# Substitution by substitution: a minibinder against a DUF1330 domain protein

The target is a bacterial DUF1330 domain-containing protein, and the binder is a 63-residue minibinder.

Target sequence: MNGLLSMTETKKGYLIILFQSINNMEKFEAYRQLAAPVLENCGARFLTRGMPEKTYEHGQSERVVLLEFDSVAAAISLYESPAYQESLKALGDGAVRDVRIVAGY

Starting binder sequence: NRERMSEREREREREDERIVKEYFRERYKDDPVALKQLEEFFETPQFATFAKPLAKYLRKKKQ

The predicted pose of the binder on its target:
């Protein structure tokens, strides 16, 4: 068995959500209520979800969510899913976020 | 009591789920890929948790 080749073919996917600002608490709370069950059902593992303990340079003192998926495709599928998109509709302009999906090693 | 609340909560959950399922089925009636993904989600325990706040929102929009 070639473990190195297998690891290369099954890289994890990471969904990184960096909040930049929360502009409307009602919309943000509505987003949280809708998004939480979707994120908890998508097969991902929450690696962190909370406020920074420390910030440097341009780091914002705002919520960070880091989710680990079995693949980049799984992370993309979650973000683009109708249920998650409904939560984003509820969020509307209630927050500004920097959202990235990247492969792990 | 907790058991009495659970029975009321289960009835409310069924109503909430019906409302949300109807909403999604109508909205995505012409998108079979999205509908398949949604129907799978409907069968999960997490769907009840999702349906509650969305049903509340959908009731407010009708008013």
């Amino acid at each position: 068995m070639n473990g190195l080749l297998s690891m290369t073919e099954t890289k994890k996917g990471y969904l990184i959500i960096l909040f930049q600002s929360i502009n409307n608490m009602e919309k943000f709370e509505a987003y949280r209520q809708l998004a939480a069950p979707v994120l908890e059902n998508c097969g991902a593992r929450f690696l962190t979800r909370g406020m920074p303990e420390k910030t440097y340079e341009h780091g914002q003192s705002e919520r960070v969510v880091l989710l680990e998926f079995d693949s980049v495709a799984a992370a993309i599928s979650l973000y683009e899913s109708p249920a998650y998109q409904e939560s984003l509709k509820a969020l509307g302009d209630g927050a500004v976020r920097d959202v990235r999906i990247v492969a792990g090693y | 009591n907790r058991e009495r609340m659970s029975e009321r909560e289960r009835e409310r959950e069924r109503e909430d789920e019906r409302i949300v399922k109807e909403y999604f089925r109508e909205r995505y009636k012409d998108d079979p890929v999205a509908l398949k993904q949604l129907e799978e989600f409907f069968e999960t325990p997490q769907f009840a948790t999702f349906a509650k706040p969305l049903a509340k929102y959908l009731r407010k929009k009708k008013q």

Every structure, contact and binding effect described here is computed, not measured, so whether any of these designs really binds is unknown.

## R27K

Arg27 sits on the binder's first helix. In the parent sequence it lies close to the target's Lys89, another positive charge, and makes no salt bridge. The substitution swaps it for lysine, which is also positive but shorter.

So here's the deal with the R27K variant: it is predicted to bind the target better. Lys27 now forms a salt bridge with the target's Glu86, although Lys89 is still nearby. Gaining an attractive partner probably helps offset that repulsion. R27K is carried forward into the parent sequence.

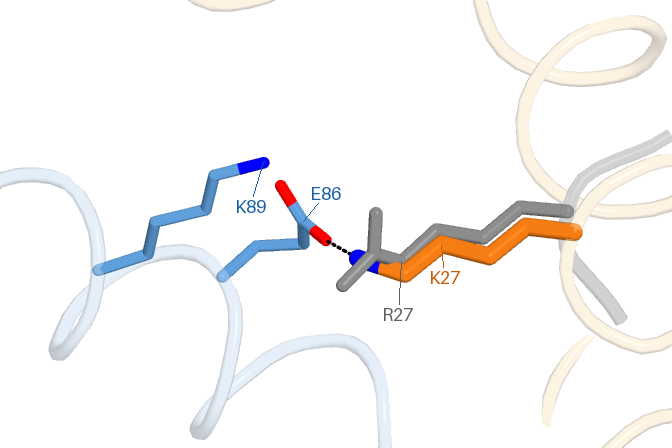
R27K on the binder, with Glu86 and Lys89 of the target in blue, the old side chain in gray and the new one in orange. Here and below, any dashes link polar atoms that lie close in one sampled model; the text follows the consensus of the predictions, so the two can differ.

## Q37L

Gln37 is on the binder's second helix, at the edge of the interface, with only slight contact to the target's Ser77, Ser81 and Pro82. Leucine is similar in size but has no polar group.

Engineered into the running best, the Q37L mutation is predicted to loosen binding to the target by a large margin. The model no longer settles on a reliable placement for the binder, so there are no new contacts to read. One likely factor is that leucine cannot hydrogen-bond, a poor match for a spot beside two serines. The parent sequence keeps Gln37.

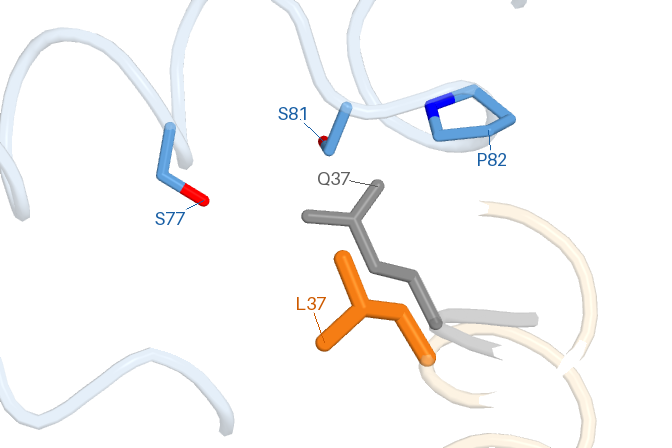
Q37L on the binder, with Ser77, Ser81 and Pro82 of the target.

## L38M/Q46M

This mutant places methionine at two positions. Leu38, on the second helix, packs against the target's Pro82. Gln46, on the third helix, lies against the target's Pro37 and Asn41.

Annotation for the binder: L38M/Q46M is predicted to make it bind the target far worse. The binding pose becomes uncertain, and with two changes at once the damage can't be assigned to either. Methionine is flexible and nonpolar, so it may hold less firmly than leucine at 38 and lose glutamine's polarity at 46. The parent sequence is unchanged.

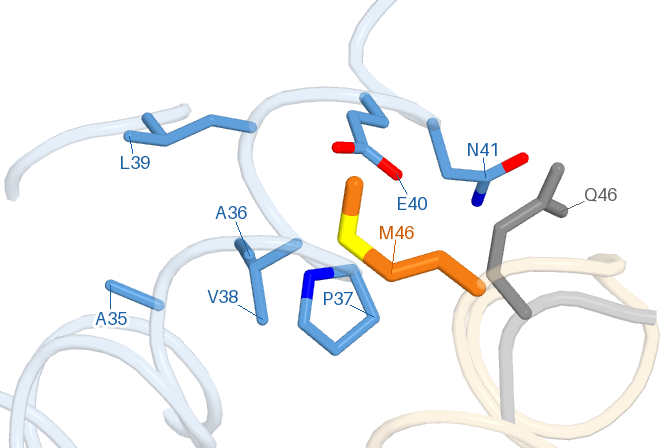
Q46M, laid onto the parent's pose, near Pro37, Val38, Glu40 and Asn41 of the target.

## A34D/Q46N

Ala34, on the second helix, makes only marginal contact with the target's Pro82. Here it becomes aspartate, while Gln46, which rests on Pro37 and Asn41 of the target, becomes the shorter asparagine.

Summary for A34D/Q46N: a large setback, according to the prediction. Once again the modelled complex has no dependable arrangement. A negative charge next to a proline is an unpromising pairing, and asparagine reaches less far than glutamine, but the two effects are not separated. Neither substitution is kept.

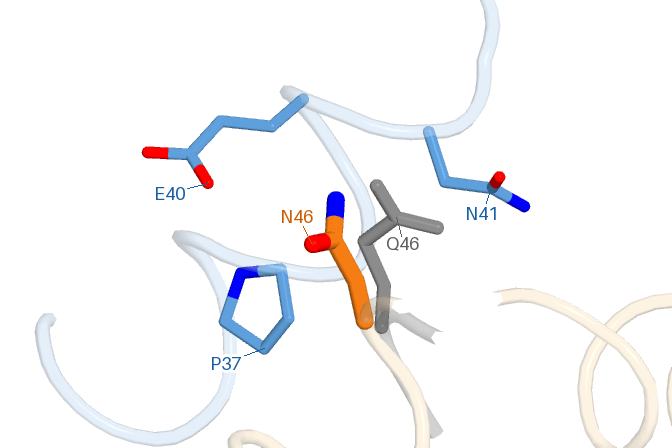
Q46N on the binder, with Pro37, Glu40 and Asn41 of the target.

## F50I/P53R

Phe50, on the third helix, touches four target residues: Leu34, Pro37, Val38 and Ala83. Pro53, further along that helix, packs against the target's Gln33 and Leu34. The mutant replaces the aromatic ring with isoleucine and the proline with a long, charged arginine.

In terms of binding the target, F50I/P53R presumably makes the binder far inferior to the running best. The predicted pose loses its certainty. Isoleucine lacks the flat ring that covers this greasy patch, and arginine brings charge close to Leu34; either or both could be responsible. The parent sequence stands.

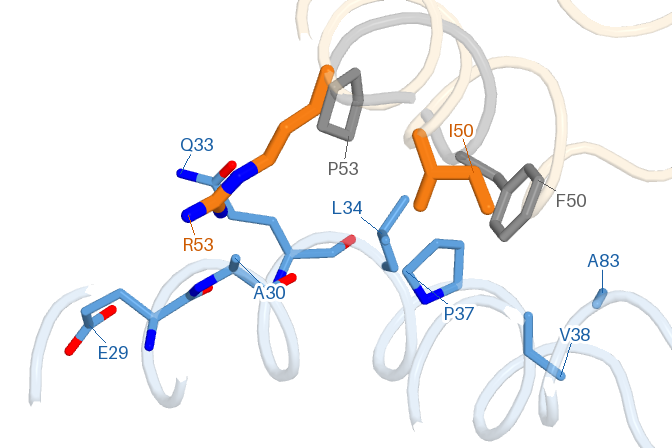
F50I and P53R, laid onto the parent's pose, near Gln33, Leu34, Pro37, Val38 and Ala83 of the target.

## A34I/T44V

Ala34 returns, this time changed to bulky isoleucine beside the target's Pro82. Thr44, in the loop between the second and third helices, packs against the target's Asn41 and becomes valine, similar in shape but without the hydroxyl.

So here's the deal with the A34I/T44V variant: it is predicted to bind the target much worse. No trustworthy pose emerges. Isoleucine may be too large for the space alanine fills, and valine gives up polarity next to an asparagine, though the pair can't be untangled. Both original residues stay.

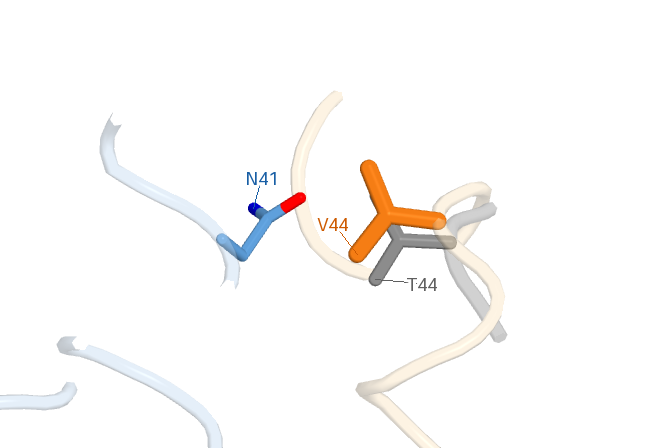
T44V on the binder, with Asn41 of the target.

## Y28S

Tyr28, on the first helix, packs against the target's Pro82. Serine keeps a hydroxyl but removes the aromatic ring.

Engineered into the running best, the Y28S mutation is expected to loosen binding to the target severely. The model can't place the binder with confidence. As this is a single substitution, the loss belongs to position 28, and the missing ring, a good surface for a proline, is the likeliest reason. Tyr28 remains in the parent sequence.

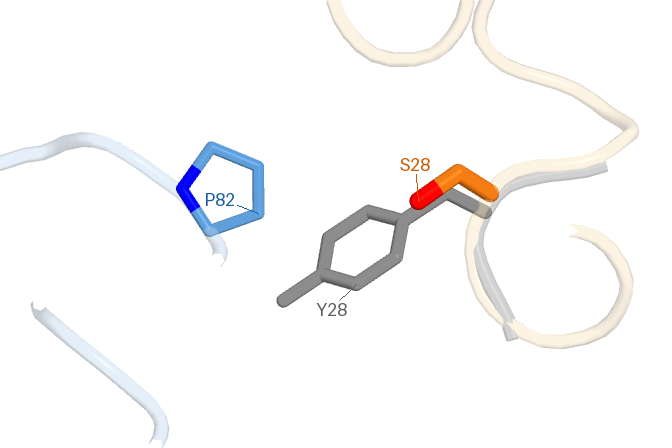
Y28S, laid onto the parent's pose, near Pro82 of the target.

## F41R/F50P

Two phenylalanines change here. Phe41, on the second helix, packs on the target's Val38 and Ala83. Phe50, on the third, covers Leu34, Pro37, Val38 and Ala83. They become arginine and proline.

Annotation for the binder: F41R/F50P is predicted to make it bind the target far worse. The interface can no longer be modelled reliably. Arginine puts a charge against nonpolar neighbors, and proline tends to disrupt a helix as well as removing the ring. Which matters more is unresolved. Neither is adopted.

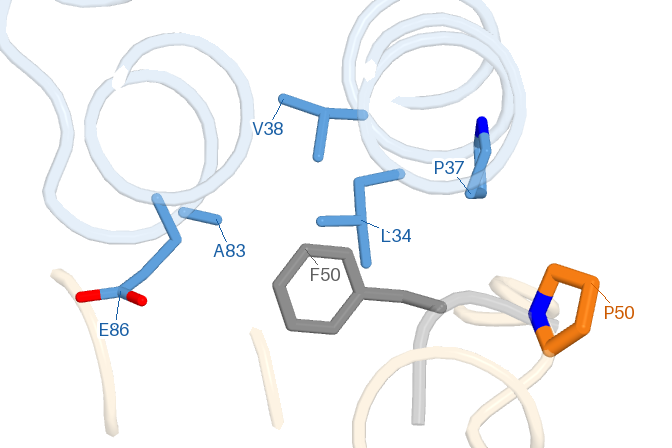
F50P, laid onto the parent's pose, near Leu34, Pro37, Val38 and Ala83 of the target.

## F50M/L54K

Phe50 is tested again, now as methionine. Leu54, one turn further along the third helix, has only light contact with the target's Leu34 and Glu86, and becomes lysine.

Summary for F50M/L54K: a large predicted setback. The pose is again unclear. Methionine is nonpolar but not aromatic, which may be its shortcoming at position 50. Lysine could in principle attract Glu86, yet no such contact can be read with confidence. The parent sequence is retained.

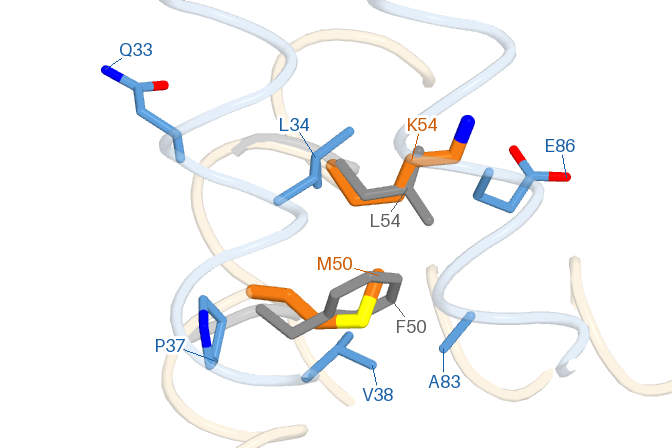
F50M and L54K, laid onto the parent's pose, near Leu34, Pro37, Val38, Ala83 and Glu86 of the target.

## F50L/K61R

Leucine is next at position 50, facing the same patch of Leu34, Pro37, Val38 and Ala83. Alongside it, Lys61, near the end of the third helix and close to the target's like-charged Lys89, becomes arginine.

In terms of binding the target, F50L/K61R presumably makes the binder far inferior to the running best. The model offers no firm placement. K61R preserves the positive charge, so the loss of the ring at 50 looks the more likely cause, but this mutant doesn't isolate it. Both changes are dropped.

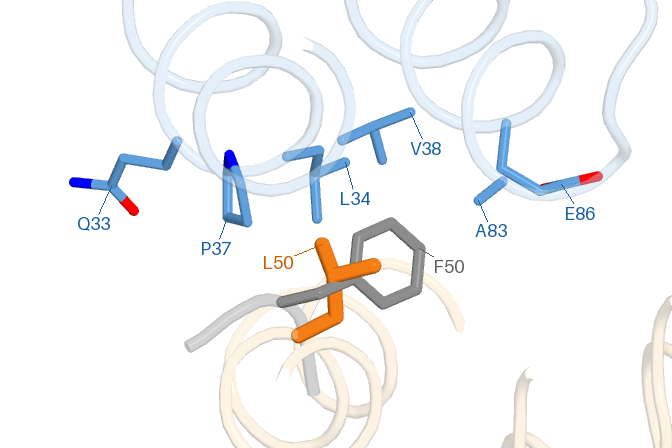
F50L on the binder, with Leu34, Pro37, Val38 and Ala83 of the target.

## T49R

Thr49, on the third helix, packs against the target's Pro37. Arginine is much longer and carries a positive charge.

So here's the deal with the T49R variant: it is predicted to bind the target about the same. Arg49 still rests on Pro37 and adds a salt bridge with the target's Glu40. Opposite charges explain the new contact, but not why it brings no clear gain. The parent sequence keeps Thr49 for now.

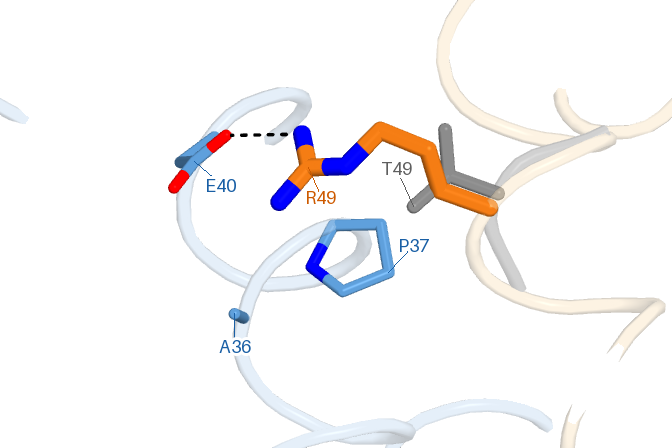
T49R on the binder, with Pro37 and Glu40 of the target.

## Q46W/F50Y

Gln46, against the target's Pro37 and Asn41, becomes tryptophan. Phe50, still covering Leu34, Pro37, Val38 and Ala83, becomes tyrosine, which keeps the ring and adds a hydroxyl.

Engineered into the running best, the Q46W/F50Y mutation is predicted to preserve binding to the target. Trp46 also reaches Val38, while Tyr50 keeps all four neighbors and hydrogen-bonds to the backbone of Ala83. Elsewhere, Phe41 loses Val38 and Thr44 loses Asn41, which may cancel the gains. The parent sequence does not change.

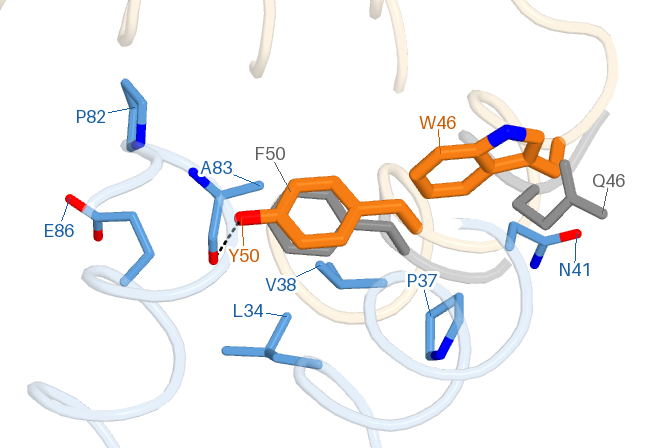
Q46W and F50Y on the binder, with Leu34, Pro37, Val38, Asn41 and Ala83 of the target.

## F24R/L38N

Phe24, on the first helix, packs against the target's Pro82 and Glu86. Leu38, on the second, also packs on Pro82. They become arginine and asparagine.

Annotation for the binder: F24R/L38N is predicted to make it bind the target far worse. The modelled pose falls into doubt. Two nonpolar side chains near Pro82 are replaced by polar ones, a plausible cause, although their shares can't be divided. Phe24 and Leu38 stay.

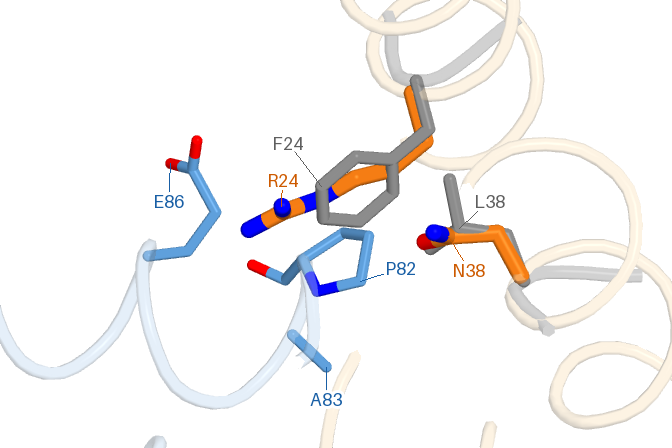
F24R and L38N, laid onto the parent's pose, near Pro82, Ala83 and Glu86 of the target.

## F24L/Y57R

Phe24, on Pro82 and Glu86 of the target, becomes leucine. Tyr57, on the third helix, has no steady contact with the target and becomes arginine.

Summary for F24L/Y57R: a large improvement, according to the prediction. Leu24 keeps Glu86 but not Pro82, and Arg57 packs on the target's Ala90. Around them, the binder's Tyr28 gains a hydrogen bond to Glu86, and Ala34 and Gln37 now pack on Pro82, while Tyr23 loses its contacts with Glu86. Arginine's length may explain the new reach to Ala90, but the pair's effects remain unseparated. Both substitutions join R27K in the parent sequence.

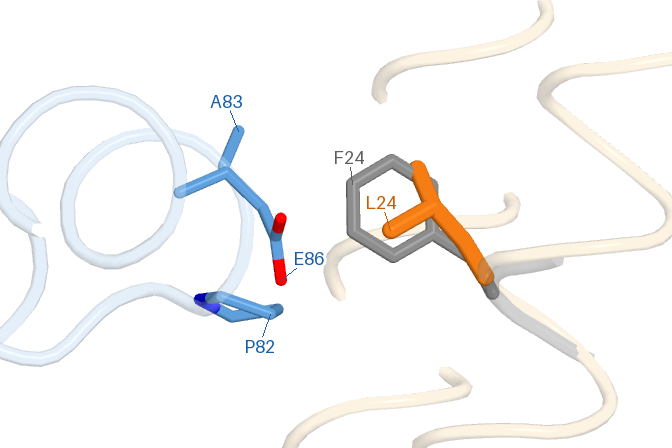
F24L on the binder, with Pro82, Ala83 and Glu86 of the target.

## T49R/P53A

T49R comes back in the updated parent sequence, where Thr49 still packs on the target's Pro37. It is joined by P53A, which trims the proline that sits on Gln33 and Leu34.

In terms of binding the target, T49R/P53A presumably makes the binder superior to the running best. Arg49 again pairs with Glu40 while touching Pro37, and Ala53 keeps both of its predecessor's neighbors. Since T49R showed the same contacts earlier without a clear gain, contacts alone don't explain this result. Both substitutions are carried forward.

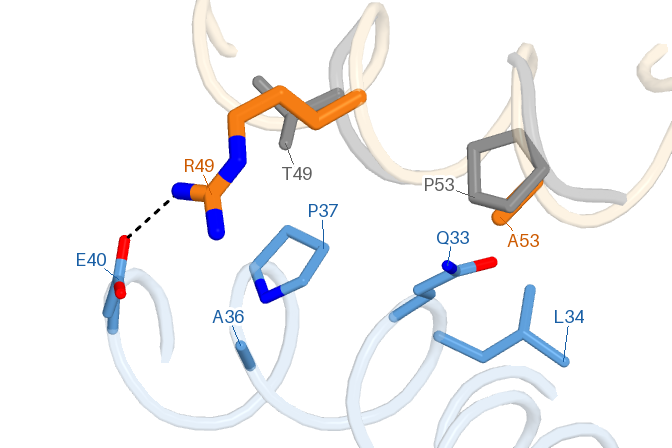
T49R and P53A on the binder, with Gln33, Leu34, Pro37 and Glu40 of the target.

## L24F

This substitution restores the original phenylalanine at position 24, where Leu24 packs on the target's Glu86. The rest of the parent sequence stays as it is.

So here's the deal with the L24F variant: it is predicted to bind the target about the same. Phe24 regains Pro82, and Tyr23 regains its packing and hydrogen bond with Glu86. In exchange, Tyr28 loses its hydrogen bond to Glu86, and Ala34 and Gln37 lose Pro82. The two sets of contacts appear to balance. The parent sequence keeps Leu24.

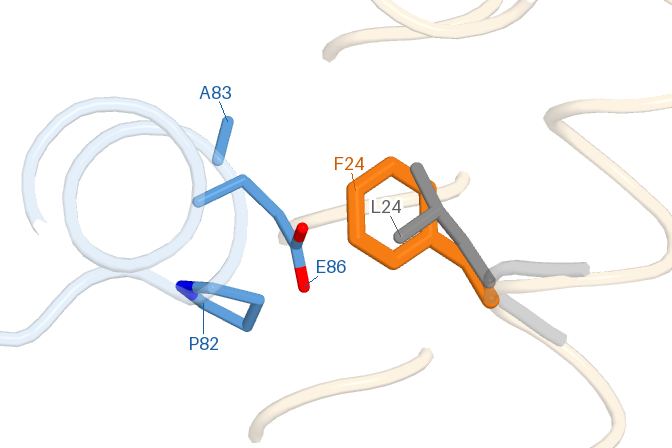
L24F on the binder, with Pro82, Ala83 and Glu86 of the target.

## The final design

The best design overall carries F24L, R27K, T49R, P53A and Y57R, and is predicted to bind far better than the starting sequence.

Final binder sequence: NRERMSEREREREREDERIVKEYLREKYKDDPVALKQLEEFFETPQFARFAKALAKRLRKKKQ

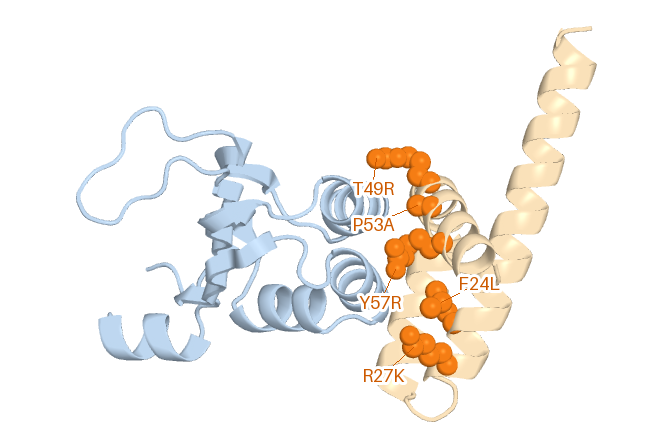
The whole final complex, with the target in pale blue, the binder in pale orange and the side chains that differ from the start as orange spheres.

## What this target wants from a binder

The predictions favor a nonpolar center with well-placed charges around it. Position 50 carries much of that center, against the target's Leu34, Pro37, Val38 and Ala83. Isoleucine, proline, methionine and leucine all coincide with large predicted losses there, while tyrosine holds level, so an aromatic ring looks preferred. Each was tested alongside another change, so this is a strong hint, not proof.

Around Pro82, the clearest lesson is to keep Tyr28, since serine alone is predicted to be very damaging. Leu38 and a small Ala34 also look worth keeping, as does Phe41 against Val38 and Ala83, though their evidence comes only from paired changes. Position 24 accepts leucine or phenylalanine about equally; arginine there appeared only in a poor pair.

Polar side chains matter at the edges. Gln37 should stay: leucine alone is predicted to be costly, and in the final model the glutamine hydrogen-bonds to Ser77. Gln46 is a sound default beside Pro37 and Asn41, with tryptophan tolerated in one pair, and Thr44 is best left alone.

For charge, the predictions favor positive side chains that can meet the target's acids: Lys27 with Glu86, Arg49 with Glu40 and, in the final model, Lys60 with Glu26. Lysine is the better choice at 27, where Lys89 is close by. Arg49 is neutral alone and part of a gain beside Ala53, while Arg57 arrived in the most helpful pair. Because returning position 24 to phenylalanine costs little, Arg57 may account for much of that gain, though it was never tested alone.

What to avoid, then, is trading the ring at 28 or 50 for something smaller or more flexible, placing charge against the nonpolar center, and removing polarity beside the serines.